The target was the 25 kDa subunit of eIF-4F from Mamiellales, or possibly one domain of it. This subunit recognizes the cap of messenger RNA.

Target sequence: MGTDFHLFKEGIEPKWEDETCAKGGKWTYYVPKQKDGEELDESWLNLLLCMIGEQFSETTEVCGAVISVRQKQHRIALWTKTASSEPEQVAIGRHLKDILDIPESEKIGYMVHDDAIRLERRAKDRYTV

Its site combined a strand near the N terminus with a neighbouring helical stretch bearing both hydrophobic and acidic side chains. The binder, a 78-residue miniprotein, set its first strand alongside the target's and brought a helix against the helical stretch.

Starting binder: RVVEVLILRNPELGQLVVIRVYEDERGRRTIDITVTFGGEPVMSLVTTDLDAVREFFRQLDRVVEELEELLRRRRRRQ

The two are predicted to dock like this:
């Protein structure tokens, strides 16, 4: 029993088939169990406000964000347009860690949408920060 | 002028939040938020203050929690 909230730019649908997102990917933060409830809500809200305030250095690369509320493990994902643009994606991923207060020692990964579909559970993150 | 439009969705609840960002000629931004559930407008905010936006979303979270609880009670009765 899970709930998702999707915050996307107008005209972009939160699915890999969308023309804008098809060649992109997403940064995913798997939320630790000790960070839940109020901390989770605040982390998501910080990301929302960053998107509204256009505080990412590569704002045109950001498609949207998803929070997935699950019994076992919550996730926050940031979707971007261009998986092949490594410097841009790494810059966005590092900024995401700052927004979500993720320590430098804790890594997050960038999954290319096309890889995830093609390779399923065998897909590997293309970038890690 | 409109700088950006963001759409927040929770389809399971029929929640739609439209966030419009306007910028005047001096670079000042106004944020216009309209919240609908099942097509019915329920909350709105127009502000230049991001702290007000933060509080607005906290209030929205409380509304969502109340709606989710109502839906759980209805399912248990069915």
């Amino acid at each position: 029993m899970g709930t998702d909230f999707h915050l996307f730019k107008e005209g972009i649908e939160p699915k890999w088939e969308d023309e804008t997102c098809a060649k992109g990917g997403k940064w995913t933060y798997y939320v630790p169990k000790q960070k839940d409830g109020e901390e989770l809500d605040e982390s998501w809200l910080n990301l929302l406000l960053c998107m509204i305030g256009e505080q990412f250095s590569e704002t045109t690369e950001v498609c949207g964000a998803v929070i997935s509320v699950r019994q076992k493990q919550h996730r926050i994902a940031l979707w971007t347009k261009t998986a092949s643009s490594e410097p841009e994606q790494v810059a966005i991923g590092r900024h995401l860690k700052d927004i979500l207060d993720i320590p430098e020692s804790e890594k997050i990964g960038y999954m290319v949408h096309d890889d995830a579909i093609r390779l399923e559970r065998r897909a590997k993150d293309r970038y890690t920060v | 002028r409109v700088v950006e439009v963001l759409i927040l969705r929770n389809p399971e609840l029929g929640q739609l939040v439209v966030i419009r960002v306007y910028e005047d000629e001096r670079g000042r931004r106004t944020i216009d938020i309209t919240v609908t559930f099942g097509g019915e407008p329920v909350m709105s905010l127009v502000t230049t203050d991001l702290d007000a936006v933060r509080e607005f979303f906290r209030q929205l979270d409380r509304v969502v929690e109340e709606l989710e609880e109502l839906l759980r009670r209805r399912r248990r009765r069915q």

All structures were computed, and every effect reported here rests on a prediction of the interface, not a measurement. Each replacement was made in the working design, the best binder so far.

The first design changed D to Q at position 61, where the binder's helix held an aspartate near the like-charged target D41. The predicted association seemed to hold. Glutamine only grazed D41, and removing the charge brought no evident gain, so the replacement was not kept.

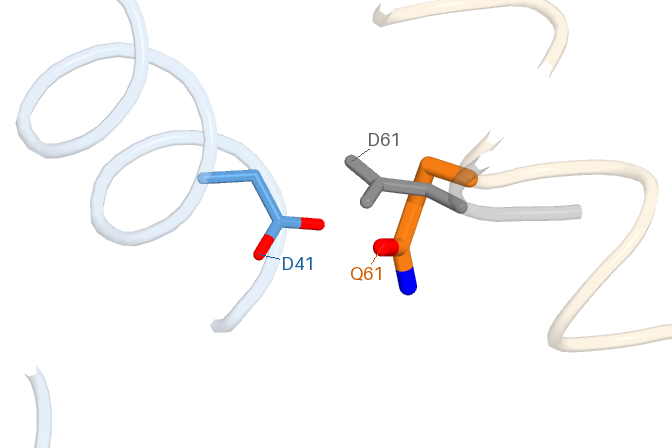
D to Q at position 61 beside target D41, with the old side chain gray, the new one orange and target residues blue. These views use one predicted model apiece and draw its polar contacts as dashes; the text counts only contacts that most of the models share.

Next came V to Y at position 21, in the second strand, where valine brushed target I52. Put simply, the binder was predicted to stick less tightly, and valine stayed. Tyrosine made only glancing contact with target I52 and E54, perhaps adding bulk where it could not pack.

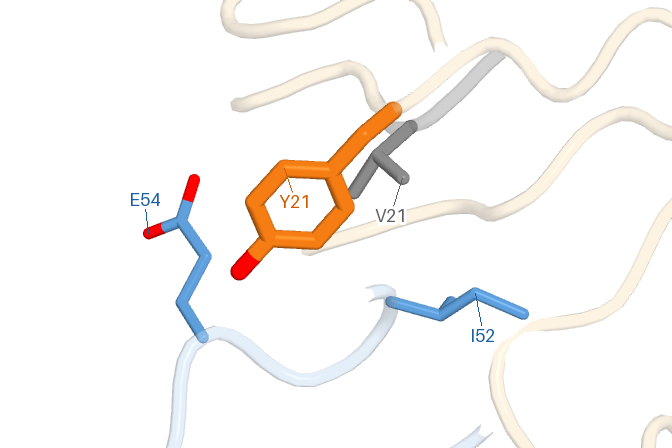
V to Y at position 21, with target I52 and E54.

E to D at position 12 shortened a loop residue that lightly touched target G2 and T3. The variant was predicted to bind as strongly as the working design and was set aside. Aspartate kept the same charge and faint contacts.

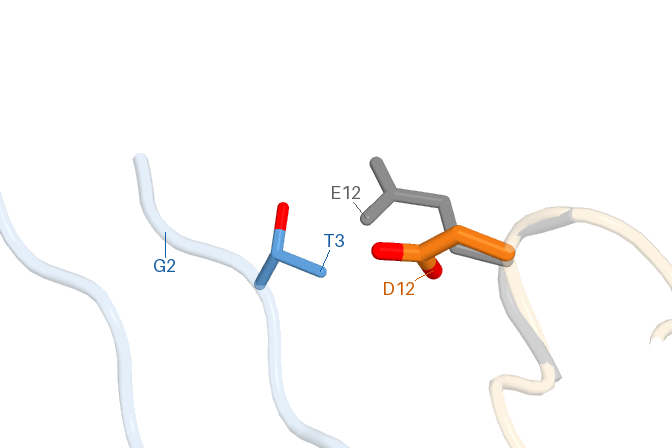
E to D at position 12, with target G2 and T3.

E to D at position 4 altered a first-strand glutamate that lay against target K9 and near the like-charged E54. The modelled complex seemed just as tightly bound, and glutamate stayed. Aspartate lost the K9 packing, which apparently mattered little, and remained near E54.

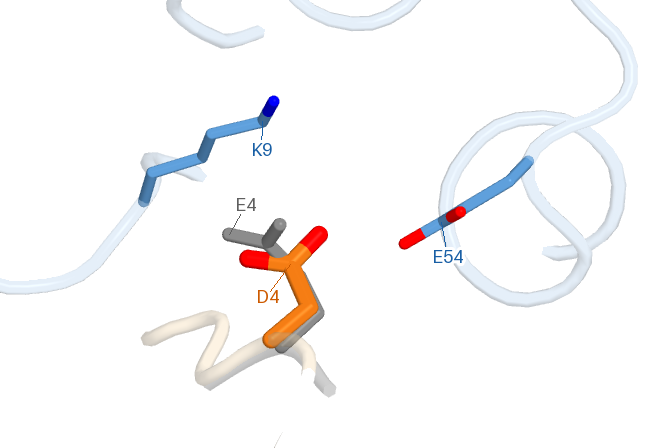
E to D at position 4, with target K9 and E54.

P to A at position 11 replaced a loop proline that skimmed target D4. Predicted binding came out stronger, and this became the working design. Alanine made no lasting contact, but binder N10 gained a hydrogen bond to target T3, and binder L13 settled against target F5. Removing proline's backbone constraint probably let its neighbours fit better.

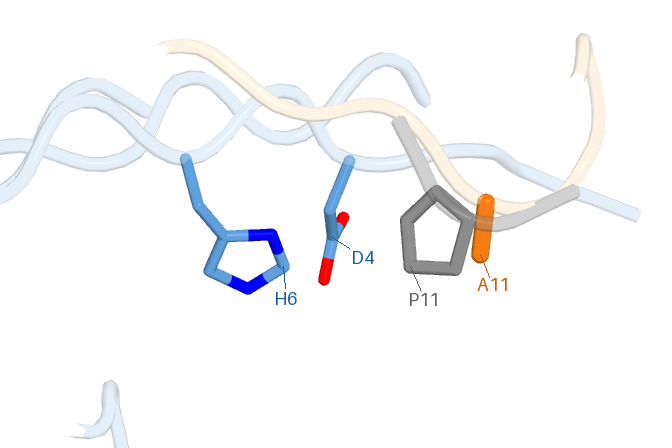
P to A at position 11, with target D4 and H6.

L to Q at position 8 replaced a first-strand leucine resting on target F5 and L7. The predicted effect on affinity was severely detrimental, and leucine stayed. Glutamine formed a hydrogen bond to target W44 but lost leucine's packing, and several contacts elsewhere disappeared. One polar bond was apparently poor compensation for a hydrophobic fit.

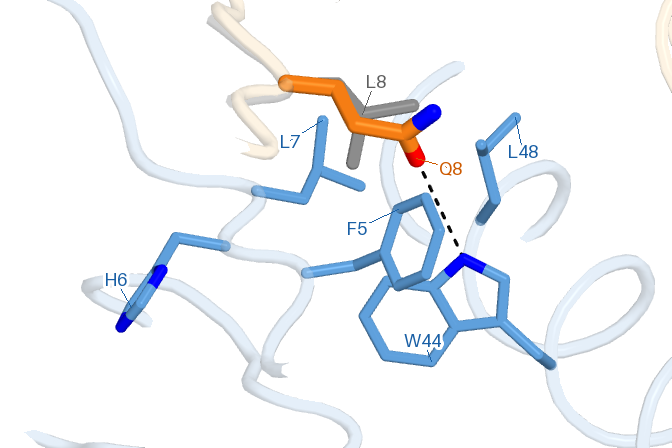
L to Q at position 8, with target F5, H6, L7, W44 and L48.

L to H at position 8 replaced that same leucine on target F5 and L7. The predicted association deteriorated sharply, and the design was dropped. The complex could not be modelled reliably enough to assign contacts. Together with glutamine, histidine suggested that this pocket tolerated polar side chains poorly.

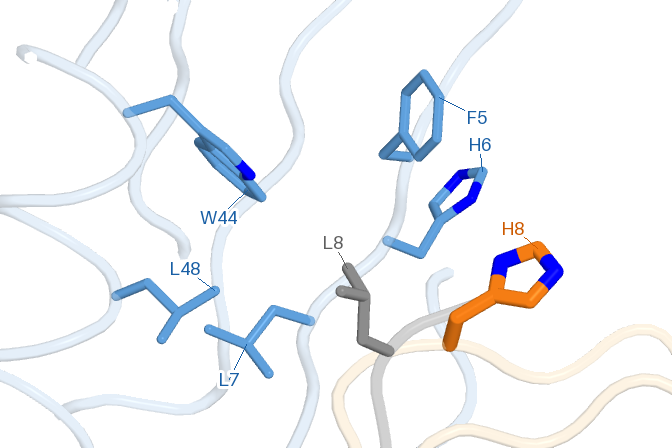
L to H at position 8, laid onto the earlier design's pose, with target F5, H6, L7, W44 and L48.

The next design combined I to Y at position 31, L to M at position 50 and D to Q at position 61. The isoleucine, in the third strand, lay on target I52; the helix leucine grazed target L49 and I52; and the aspartate sat near target D41. The binder was predicted to stick more tightly, and all three were carried forward.

Binder Y31 kept the I52 contact, M50 packed against L49, and Q61 leaned on D41 and hydrogen-bonded to its backbone. Fuller coverage of the target's helical stretch may have helped, but no single replacement could be credited. Q61 alone had been neutral in the starting binder.

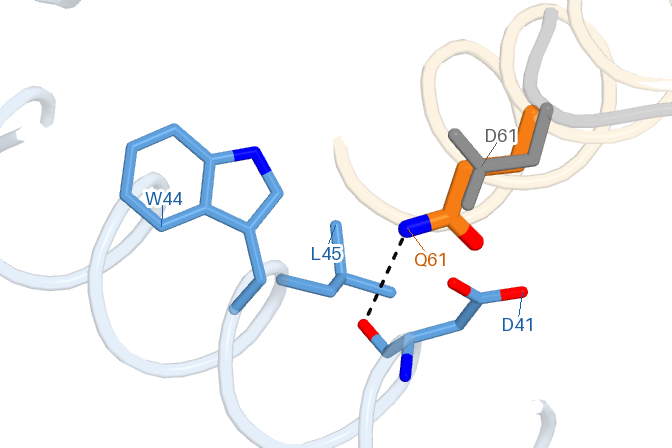
D to Q at position 61, with target D41, W44 and L45.

V to T at position 53 changed a helix residue nestled against target L49. The variant was predicted to bind far less strongly than the working design and was discarded. Threonine still touched L49, while contacts around the binder's distant loop rearranged. Since the two side chains are similar in shape, the likely cost was a hydroxyl pressed against a hydrophobic surface.

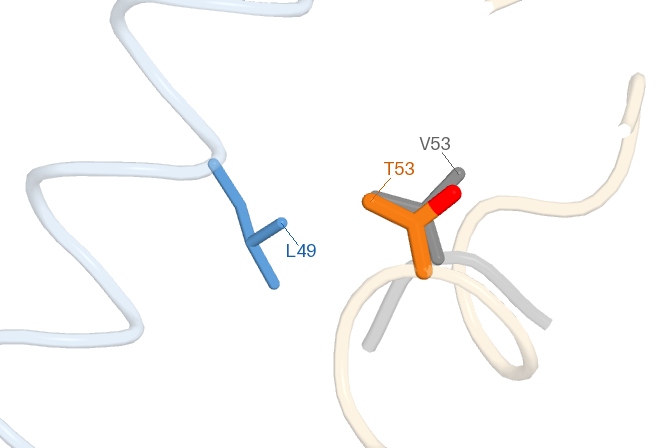
V to T at position 53, with target L49.

L to W at position 6 came with Q to M at position 15. The leucine touched target L7 and M51, and the second-strand glutamine lay on target F5. The modelled complex seemed more tightly bound, and both entered the working design. Tryptophan spread across target L7, F8, K9, M51 and I52, while methionine offered F5 a less polar partner. The broad ring plausibly bridged the target's strand and helix, although the two contributions were not separated.

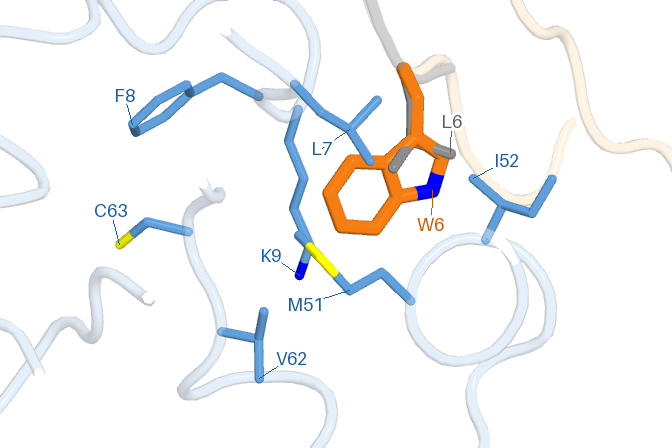
L to W at position 6, with target L7, F8, K9, M51, I52, V62 and C63.

E to I at position 12 was paired with R to I at position 29. The glutamate had by then formed a hydrogen bond to target T3, and the arginine made a salt bridge with target E54. Predicted binding came out about equal, and neither was kept. Binder I12 lay against target M1 and T3, while I29 had no persistent partner. Either the polar bonds contributed little or the new packing offset their loss.

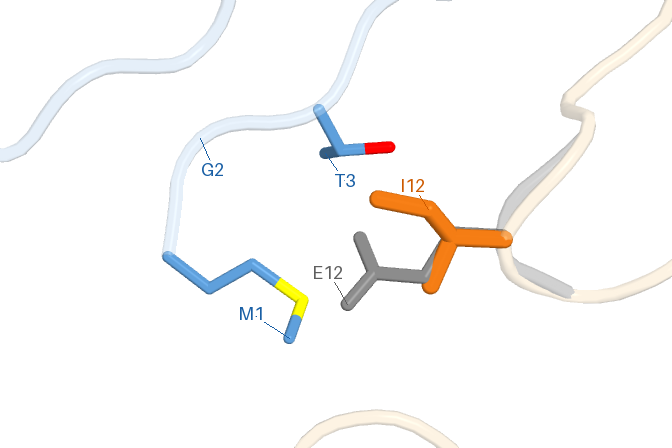
E to I at position 12, with target M1, G2 and T3.

L to E at position 67 altered a helix residue with no regular target contact. No effect on affinity was predicted, and leucine stayed. Glutamate likewise found no partner, consistent with a position outside the interface.

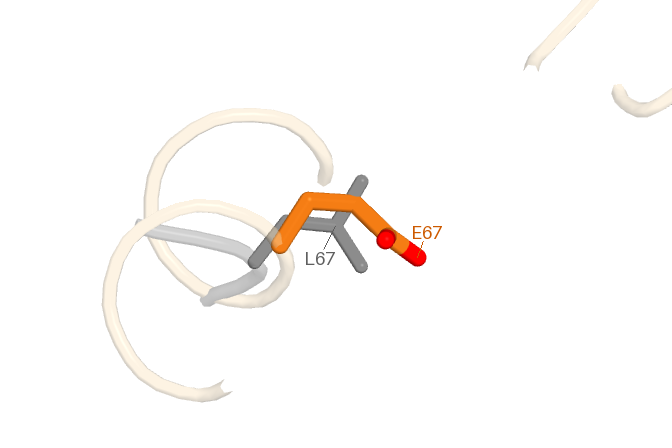
L to E at position 67, with no target residue near enough to draw.

I to V at position 7 trimmed a residue that paired its backbone with target F8 and rested on E10. The predicted association held, and isoleucine stayed. Valine preserved both contacts, as suited another branched side chain at home in strands.

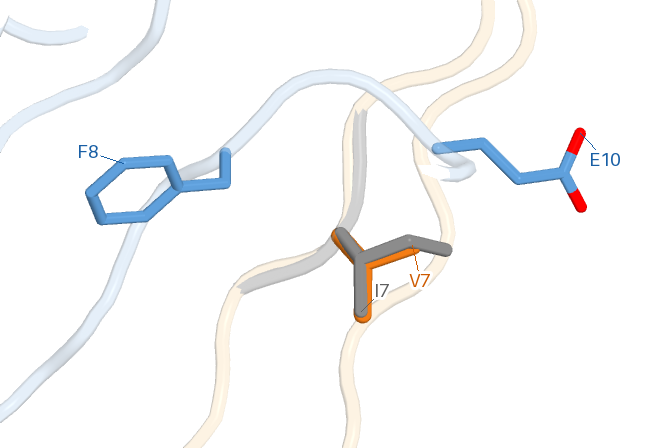
I to V at position 7, with target F8 and E10.

R to G at position 1 removed a side chain that had no stable contact with the target. The binder was predicted to stick more tightly, and this became the working design. Glycine had no such contact either, so the contacts left the gain unexplained.

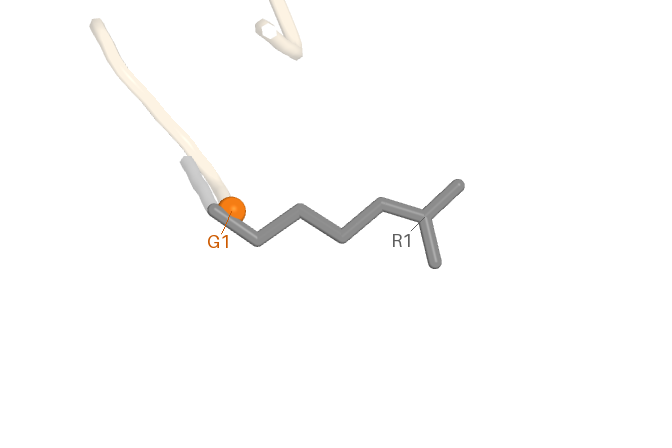
R to G at position 1, with no target residue near enough to draw.

V to I at position 5 accompanied R to F at position 54. The valine lay against target E10 and paired with its backbone. The arginine formed a salt bridge with target E42, hydrogen-bonded to N46 and packed along L45 and L49. The variant was predicted to bind as strongly as the working design and was not adopted.

Isoleucine preserved the E10 contacts, and phenylalanine kept only the two leucines. Binder R58 also lost its salt bridge to target E42, but it and Q61 gained packing on target L45. Hydrophobic contact may have compensated for the missing polar bonds.

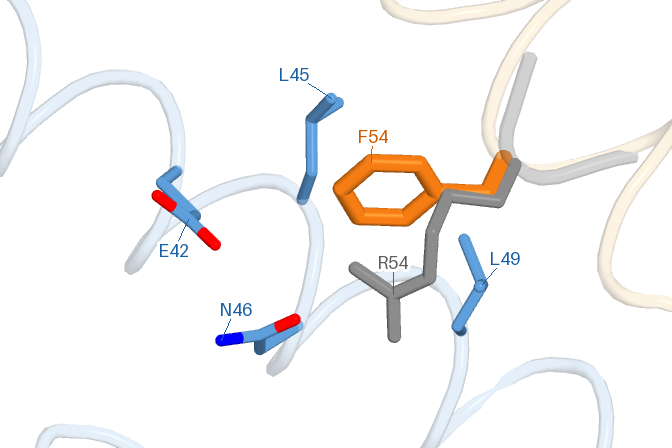
R to F at position 54, with target E42, L45, N46 and L49.

I to V at position 7 was tried again, now with G1 present, where isoleucine still met target F8 and E10. The modelled complex seemed just as tightly bound, and isoleucine stayed. Both contacts again survived, suggesting that the extra methyl group was dispensable.

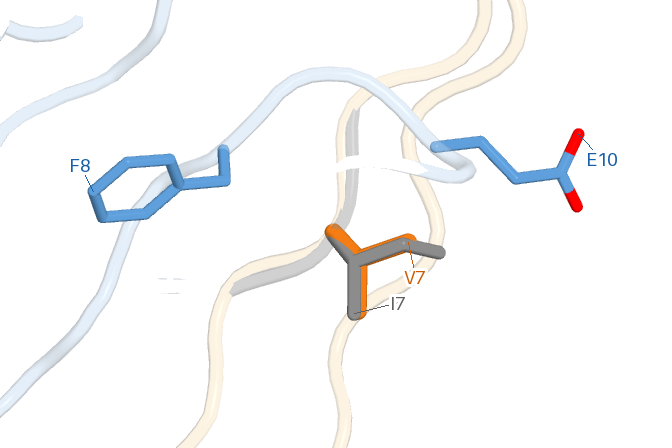
I to V at position 7, with target F8 and E10.

V to I at position 21 enlarged the valine that brushed target I52. Predicted binding came out about equal, and valine stayed. Isoleucine packed against I52 without evident benefit. The position seemed to accept modest aliphatic growth more readily than the earlier tyrosine.

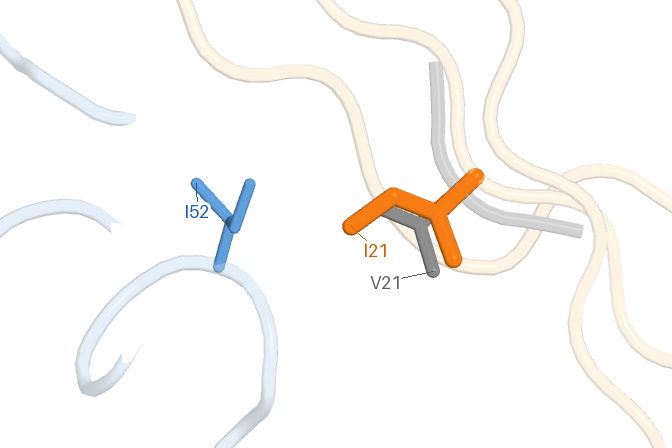
V to I at position 21, with target I52.

The best design overall carried G1, W6, A11, M15, Y31, M50 and Q61. It was predicted to bind far more strongly than the starting binder, and its interface was modelled with confidence.

Final binder: GVVEVWILRNAELGMLVVIRVYEDERGRRTYDITVTFGGEPVMSLVTTDMDAVREFFRQLQRVVEELEELLRRRRRRQ

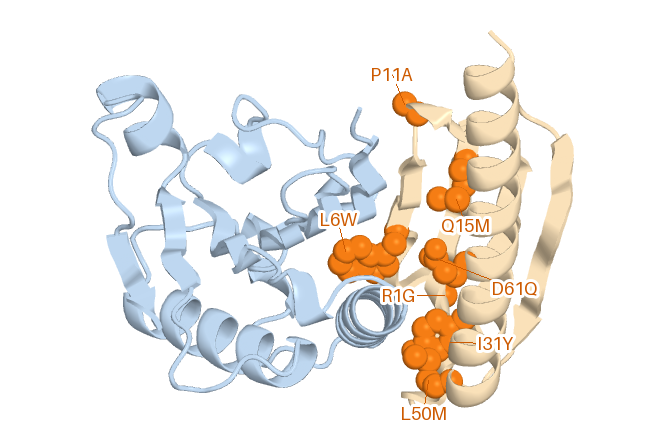
The final complex, with the target pale blue, the binder pale orange and side chains that differ from the start as orange spheres.

For this target, the predictions favored a paired strand backed by hydrophobic packing. Binder positions 5, 7 and 9 bonded through their backbones to target E10, F8 and H6, with valine or isoleucine acceptable at 5 and 7. Alanine was preferred to proline at 11, leaving binder N10 near target T3 and L13 on target F5. The favored combinations placed tryptophan at 6 between the target's strand and helix, methionine at 15 on F5, tyrosine at 31 on I52 and methionine at 50 on L49. Binder F57 covered target L45 and L48.

The clearest predicted needs were nonpolar side chains at binder positions 8 and 53, filled by leucine and valine. The predictions argued strongly against polar replacements there, and also against tyrosine at 21. The salt bridges to target E42 and E54 appeared more negotiable, though they were removed only in paired replacements.